# Side-chain changes in a minibinder for a HlyD family adaptor

The target was the periplasmic adaptor subunit of a HlyD family efflux transporter from Chloroflexota.

Target sequence: MRTFREWVIKTEDLTEIDVVNVEEGQPVTVKLDALPGKEFKGNVLSISQSFSENQGDVVYEVTILLTDLDPAMRWGMTAVVTFE

Starting minibinder: NNVIAHAEPGLPDYDRIAKEAGMKFSKEQQRLYNLMLAAKTKDEAQLYSDRLMKLVMKVKSRKKRRAMILFVDGALVERKFAIEAAEAAAANQ

The predicted pose of the binder on its target:
């Protein structure tokens, strides 16, 4: 198994209203759908200054750097982020 | 609020960022960083990382702030890994 010591979580549906409350460095809790029952701590690394559009929705990409890792993590796993 | 996201391995190449940042902590930042590296449990390491990150969040330069986030979180990952390895080694002796 190729080992990555760095993993990020990139948000897909964070709207303009929600993104205004996000700060770089902010702690977050992440759950991966494929790894039920596990929580992964992280911090906001960056907030995109550019938006994407999806059929009338404006969304901003927030990149979160994980500080808890699991060898079962795989590229593309669906995650749920809670900004706390 | 819960936000949908996806996981992705790797980071952009950070050798330039580390070089640019120089990792100049204030006295209090350095103290917390050292406590984080000395932590014997993941919870303790996380506690000092959280306190350090609150100070990092106040750094006005975006470039320095991002470099510090990367540096601190990278070190936290390594410390958590070291703690896990030590616990596993002790359990198997």
């Amino acid at each position: 198994m190729r080992t990555f010591r760095e993993w990020v979580i990139k948000t897909e549906d964070l709207t303009e209203i929600d993104v205004v409350n996000v700060e770089e460095g902010q702690p977050v809790t992440v759950k991966l759908d494929a790894l039920p029952g596990k929580e992964f701590k992280g911090n906001v690394l960056s907030i995109s200054q550019s938006f994407s559009e999806n059929q009338g929705d404006v969304v901003y990409e927030v990149t979160i750097l994980l500080t808890d890792l699991d060898p079962a993590m795989r590229w593309g796993m669906t995650a749920v982020v809670t900004f706390e | 609020n819960n936000v949908i996201a996806h996981a992705e391995p790797g980071l952009p190449d950070y050798d330039r960022i580390a070089k640019e940042a120089g990792m100049k902590f204030s006295k209090e930042q350095q103290r917390l960083y050292n406590l984080m590296l000395a932590a014997k449990t993941k919870d303790e390491a996380q506690l000092y990382s959280d306190r350090l990150m609150k100070l990092v969040m106040k750094v006005k330069s975006r470039k320095k702030r991002r470099a510090m986030i990367l540096f601190v979180d990278g070190a936290l990952v390594e410390r958590k890994f070291a703690i896990e390895a030590a616990e596993a080694a002790a359990a198997n002796q």

All structures and outcomes here were computed rather than measured, with each substitution's effect inferred from a prediction of the complex.

## The helical face

Following Met57→Arg, the binder was predicted to hold the target less tightly than the template, the best design so far and at this point the starting sequence. Met57, in the binder's third helix, had rested against target Glu23, Gly25 and Gln26. Arginine stayed against Gly25 and Gln26 and formed a salt bridge with Glu23. Elsewhere, binder Lys80 lost a hydrogen bond to target Thr67, and binder Phe81 replaced Pro9 against target Phe4. The local chemistry looked favorable and did not explain the decline. The substitution was dropped.

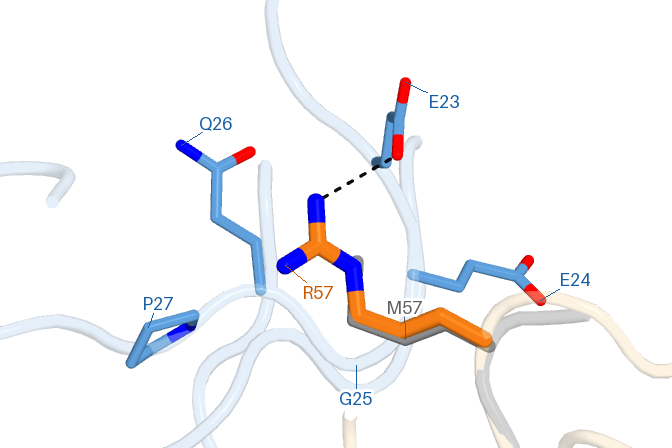
Met57→Arg beside target Glu23, Gly25 and Gln26, with the old side chain in gray, the new one in orange and target residues in blue. Each close-up shows one of several predicted models, with close polar atoms joined by dashes; the discussion ignores those that don't recur across predictions.

The Gly74→Val mutant's affinity was estimated to be close to the template's. Neither residue at this site in the fourth helix made lasting contact with the target, so the added bulk probably had nothing to grip. The template stayed as it was.

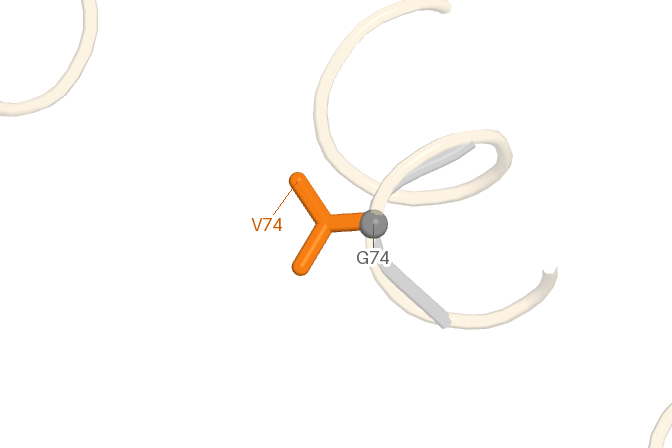
Gly74→Val, with no target residue near enough to be drawn.

When Leu11→Gly, Leu70→Val and Asp73→Ala were introduced together, predicted binding improved. Loop residue Leu11 had leaned on target Glu6, which glycine only grazed. In the fourth helix, valine loosened the contact Leu70 had made with target Leu45. Asp73 had pressed against target Asn43, Leu65 and Thr67, whereas alanine touched just Leu65. Removing a carboxylate from beside a leucine may have spared the cost of stripping water from a charge, but no substitution could be credited individually. This mutant became the template.

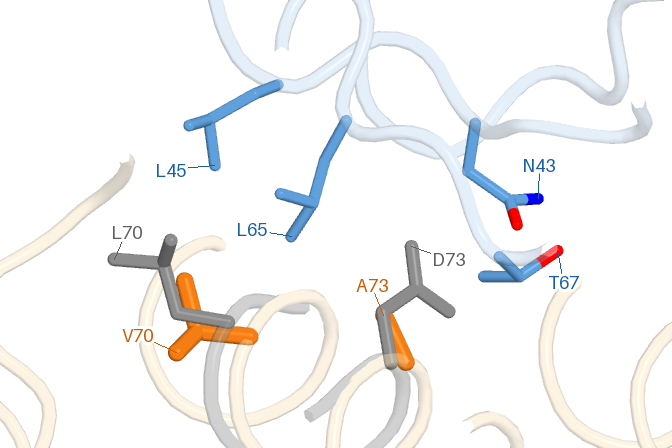
Asp73→Ala and Leu70→Val near target Asn43, Leu45, Leu65 and Thr67.

## The first strand and the residues beyond it

Carrying Ala5→Arg, the binder was about unchanged in predicted binding. Ala5, in the binder's first strand, had touched target Thr11 and shared a backbone hydrogen bond with target Ala79. Arginine gave up both and merely brushed target Lys10, while binder Val3 lost target Thr11 and Leu14. The contacts did not explain why this cost so little. Ala5 was retained.

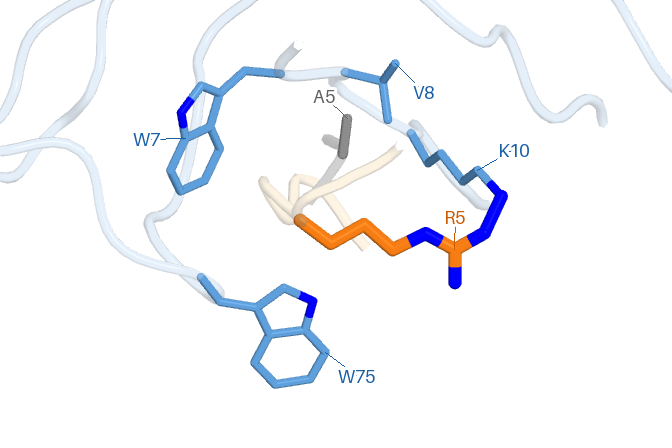
Ala5→Arg near target Trp7, Val8, Lys10 and Trp75, with the old binder laid onto the new pose.

Ile4→Leu, Pro12→Ser and Arg62→Leu together were a probable wash for binding. Leucine at strand position 4 preserved isoleucine's backbone hydrogen bonds to target Glu12 and Asp13, which need no particular side chain. Serine in the loop lost proline's contacts with target Leu45 and Leu65. Leucine at 62, in the fourth helix, gave up a salt bridge to target Glu24, but binder Arg66 formed one, perhaps compensating. None of the three was kept.

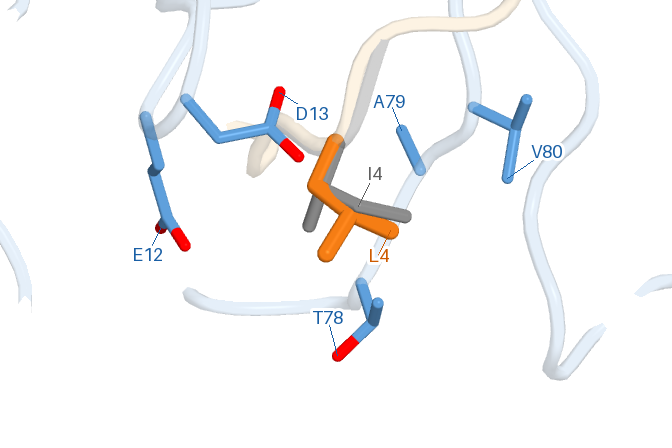
Ile4→Leu beside target Glu12, Asp13 and Val80.

## The fourth helix near Gly25 and Leu65

Following Ile69→Tyr, the binder was expected to bind far less tightly than the template. Ile69 had sat against target Glu24 and Gly25. Tyrosine kept these and reached target Leu45, but binder Met57 lost its hold on target Glu23, Gly25 and Gln26. A target glycine lets a helix approach closely, and the large ring may have propped the surfaces apart. Isoleucine stayed.

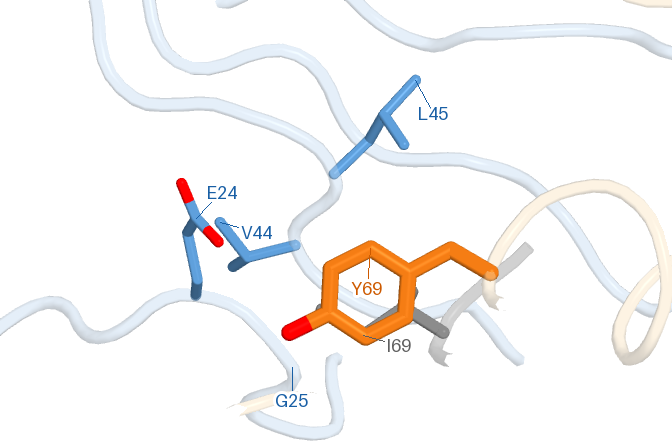
Ile69→Tyr against target Glu24, Gly25 and Leu45.

The Ala73→Met mutant's affinity was estimated to be far below the template's. Methionine kept alanine's contact with target Leu65 and extended to target Asn43, which binder Met53 no longer touched. Even a regained hydrogen bond from binder Lys80 to target Thr67 did not offset the change. Since the earlier move from aspartate to alanine had accompanied a predicted gain, this site probably had little room to spare. Alanine remained.

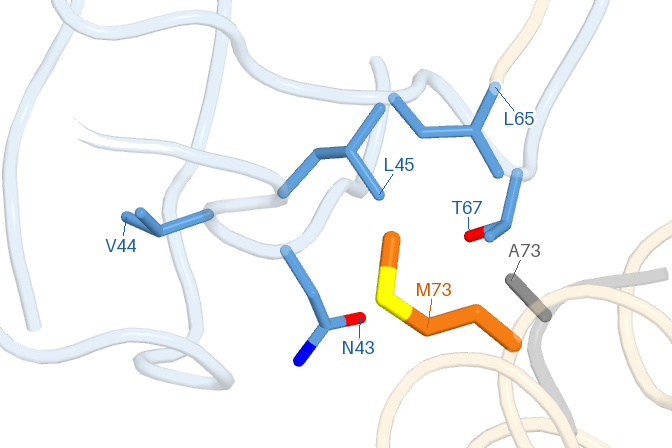
Ala73→Met among target Asn43, Leu45, Leu65 and Thr67.

## The strand near Lys10

When Ala5→Glu was introduced, modelled binding was left essentially unchanged. The pose shifted, however. In place of alanine's contacts with target Thr11 and Ala79, glutamate made a backbone hydrogen bond to target Val8 and a salt bridge to target Lys10. Binder Asn2 took over Thr11 and Ala79, suggesting that the strand had slid along its partners. Either charge at position 5 had thus rearranged contacts without a predicted benefit, and the template stood.

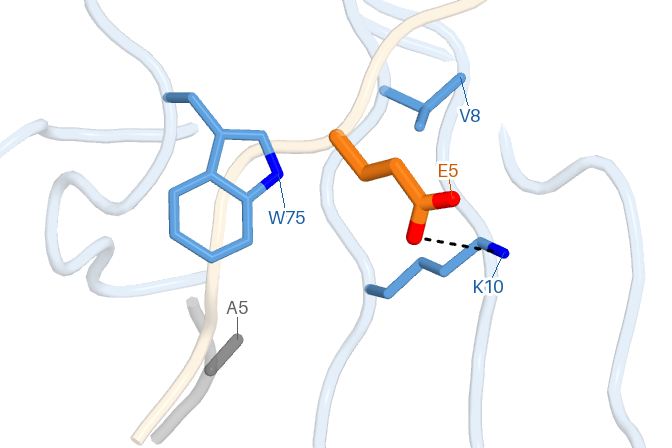
Ala5→Glu near target Val8, Lys10 and Trp75, with the old binder laid onto the new pose.

## The acidic patch at Glu23 and Glu24

Carrying Arg62→Met, the binder roughly matched the template in predicted binding. Methionine lost arginine's salt bridge and hardly reached target Glu24, but binder Arg66 again paired with that glutamate and also touched target Leu45. The neighboring arginines appeared able to cover for each other. Arg62 stayed.

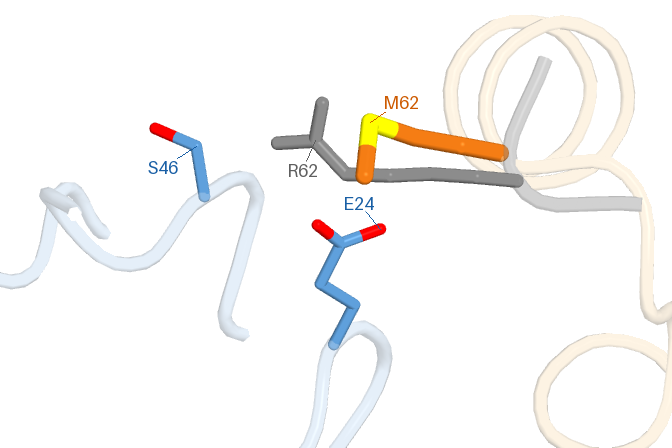
Arg62→Met near target Glu24 and Ser46.

Met57→Arg, now on the template containing Gly11, Val70 and Ala73, was a probable improvement in binding. As before, arginine turned methionine's contact with target Glu23 into a salt bridge while lying along target Gly25 and Gln26, a role suited to its long stem and charged tip. This time binder Val77 and Glu78 gained contact with target Phe4, although binder Met53 left target Gly25. The same local chemistry had given opposite outcomes, so its value apparently depended on how the surrounding helices settled. This mutant became the template.

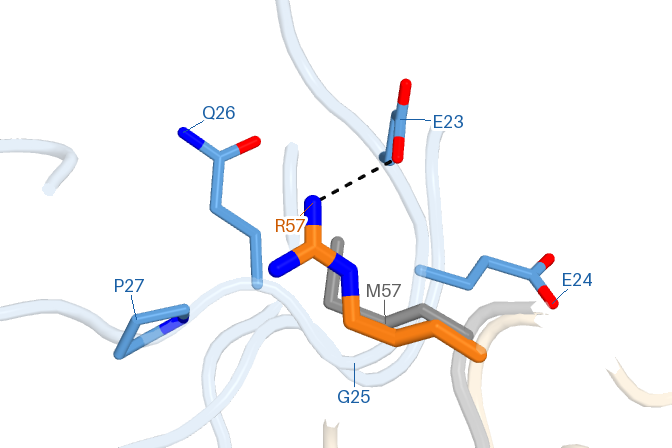
Met57→Arg beside target Glu23, Gly25 and Gln26.

## The fourth helix near Thr67

Following Leu76→Tyr, the binder was predicted to bind much less tightly. Both residues lay against target Thr67, so the ring found no new partner. Meanwhile, binder Val77 lost target Phe4 and Leu69, and binder Gln46 lost target Lys41. As at position 69, a bulky aromatic may have disturbed the seating of its neighbors. Leucine was retained.

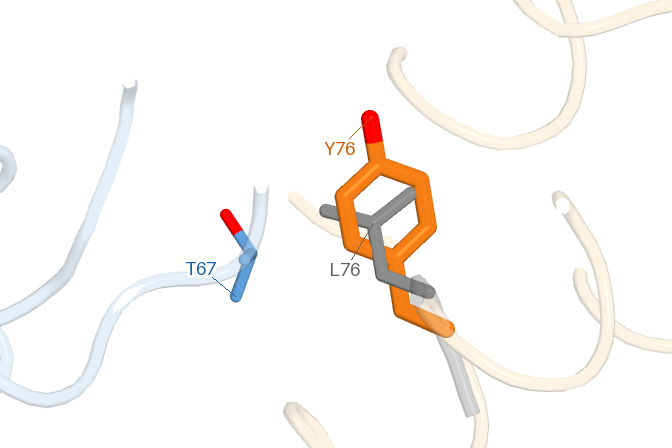
Leu76→Tyr next to target Thr67.

## Across the strand and helices

The affinity of the mutant combining Glu8→Asp, Arg66→Ala and Ala73→Pro was estimated to be far lower than the template's. The shorter aspartate kept the strand's backbone bond to target Val8 and its contact with target Trp75, but lost the salt bridge to target Lys10. Alanine removed Arg66's faint contacts with target Glu24 and Leu45. Proline touched target Asn43 instead of Leu65, and binder Arg65 lost its salt bridge to target Glu24. Proline lacks the amide hydrogen a helix needs, making it a plausible culprit, though its effect was not isolated. All three were discarded.

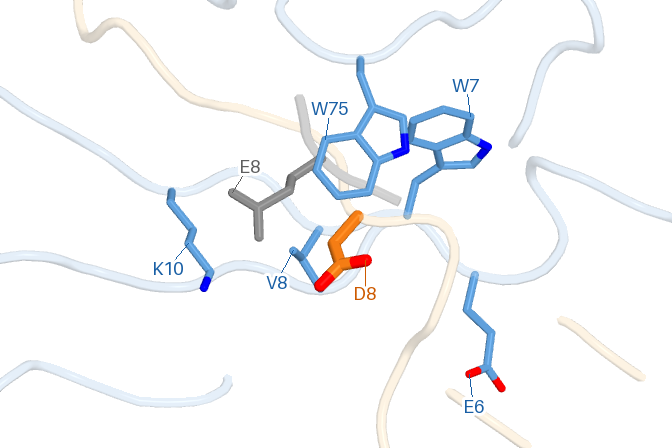
Glu8→Asp near target Val8, Lys10 and Trp75.

When Tyr14→Val was introduced, predicted binding stayed about the same. Tyr14, in the first helix, had only skimmed target Arg2 and Glu6, and valine was similarly loose against target Glu6, Val8 and Leu45. The fourth helix lost contact with target Phe4, while binder Val70 gained target Leu65. Position 14 seemed peripheral, and the template was unchanged.

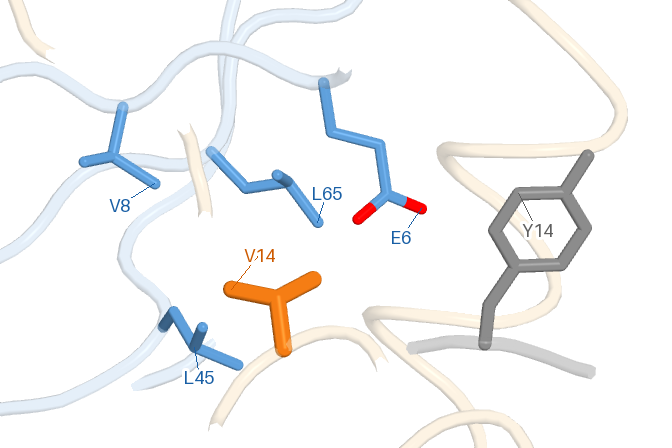
Tyr14→Val near target Glu6, Val8, Leu45 and Leu65, with the old binder laid onto the new pose.

## Along the first strand

Carrying Val3→Met, His6→Thr and Glu8→Gln, the binder was impaired in predicted binding. All three strand positions kept their backbone hydrogen bonds. Methionine still touched target Leu14 and Phe83 but traded Thr11 for Asp18. Threonine kept a hydrogen bond to target Glu12 yet rested on target Gly76, where histidine had lain against the glutamate. Neutral glutamine touched target Lys10 without a salt bridge. Side-chain fit thus seemed to matter even with the backbone paired, though the blame could not be divided. The mutant was set aside.

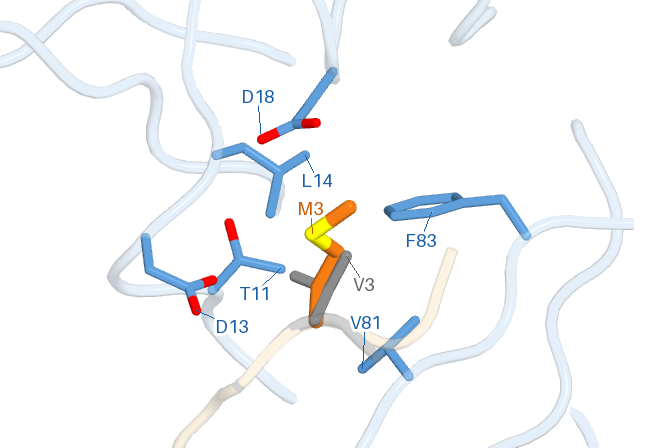
Val3→Met near target Thr11, Leu14, Asp18 and Phe83.

Asn1→Arg, Ile4→Met and Asp13→Ser together were a probable impairment of binding. Residue 1 remained only loosely near target Val81, methionine reproduced isoleucine's contacts with target Glu12 and Asp13, and the binder's loop position 13 had no lasting partner either way. Farther off, binder Val77 and Glu78 left target Phe4. The substituted sites offered no clear explanation, and none of the changes was kept.

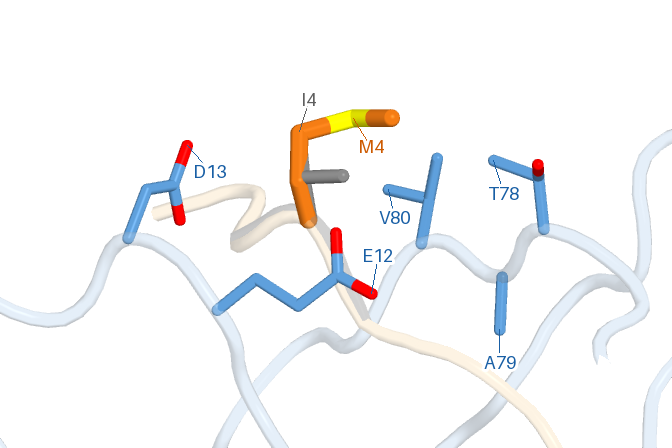
Ile4→Met beside target Glu12, Asp13 and Val80.

Following Ala7→Lys, the binder was expected to bind less tightly. Ala7 had nestled against target Trp7 and made backbone hydrogen bonds to target Gly76 and Met77. Lysine lost all of these and only grazed target Glu6. The pose shifted, and binder Val3 lost its backbone bond to target Val81. The long, charged side chain probably could not fit beside the tryptophan without displacing the strand. Alanine stayed.

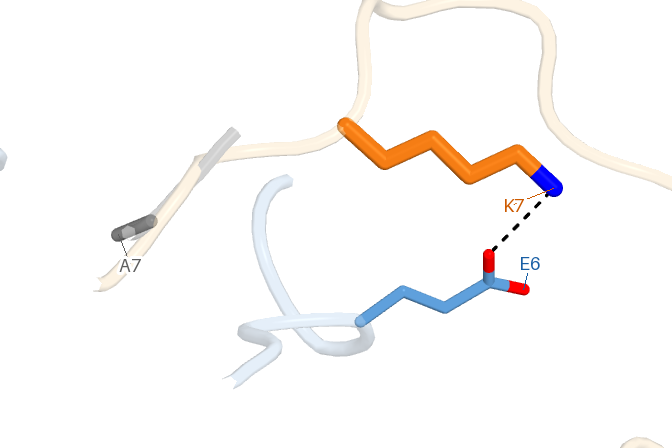
Ala7→Lys near target Glu6, with the old binder laid onto the new pose.

The mutant with Glu8→Gly, Arg62→Lys and Ala73→Pro had an estimated affinity far below the template's. Glycine kept the backbone bond to target Val8 but lost target Lys10 and Trp75. Lysine did not maintain arginine's salt bridge to target Glu24, and binder Arg65 lost its own. Proline again moved from target Leu65 to Asn43. Both proline mutants had fared very poorly, but both also lacked Glu8, so the cause remained unresolved. The template was retained.

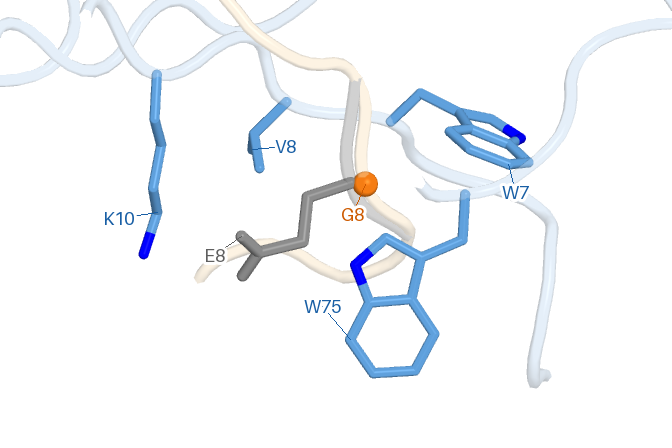
Glu8→Gly near target Val8, Lys10 and Trp75.

## What this target wants

The best design carried Leu11→Gly, Met57→Arg, Leu70→Val and Asp73→Ala. It had a confidently modelled interface and was predicted to bind better than the starting minibinder.

Final sequence: NNVIAHAEPGGPDYDRIAKEAGMKFSKEQQRLYNLMLAAKTKDEAQLYSDRLMKLVRKVKSRKKRRAMIVFVAGALVERKFAIEAAEAAAANQ

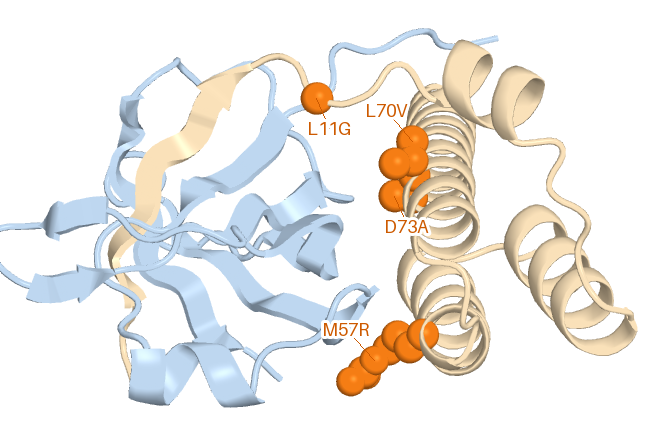
The final complex, with the target in pale blue, the binder in pale orange and side chains that differ from the start as orange spheres.

The predictions favored a binder strand, residues 3 to 9, paired through its backbone with target Val8 to Glu12 on one side and Gly76 to Val81 on the other. They favored a small Ala7 beside target Trp7, and the best design kept Val3 against target Leu14 and Phe83, His6 at target Glu12, and Glu8 at target Lys10. Every mutant lacking Glu8 was predicted to be weaker, although each had other substitutions too.

On the helical face, the predictions favored compact aliphatic side chains: Ile69 over target Gly25, Ala73 at target Leu65 and Leu76 at target Thr67. They also favored positive charge facing target Glu23 and Glu24, although Arg57 helped only after the changes at 11, 70 and 73, and Arg62 was replaceable when Arg66 stepped in. They disfavored tyrosine at 69 or 76, methionine at 73, lysine at 7 and, less certainly, proline at 73. Extra contacts from a larger side chain were no guarantee of better predicted binding when its neighbors lost theirs.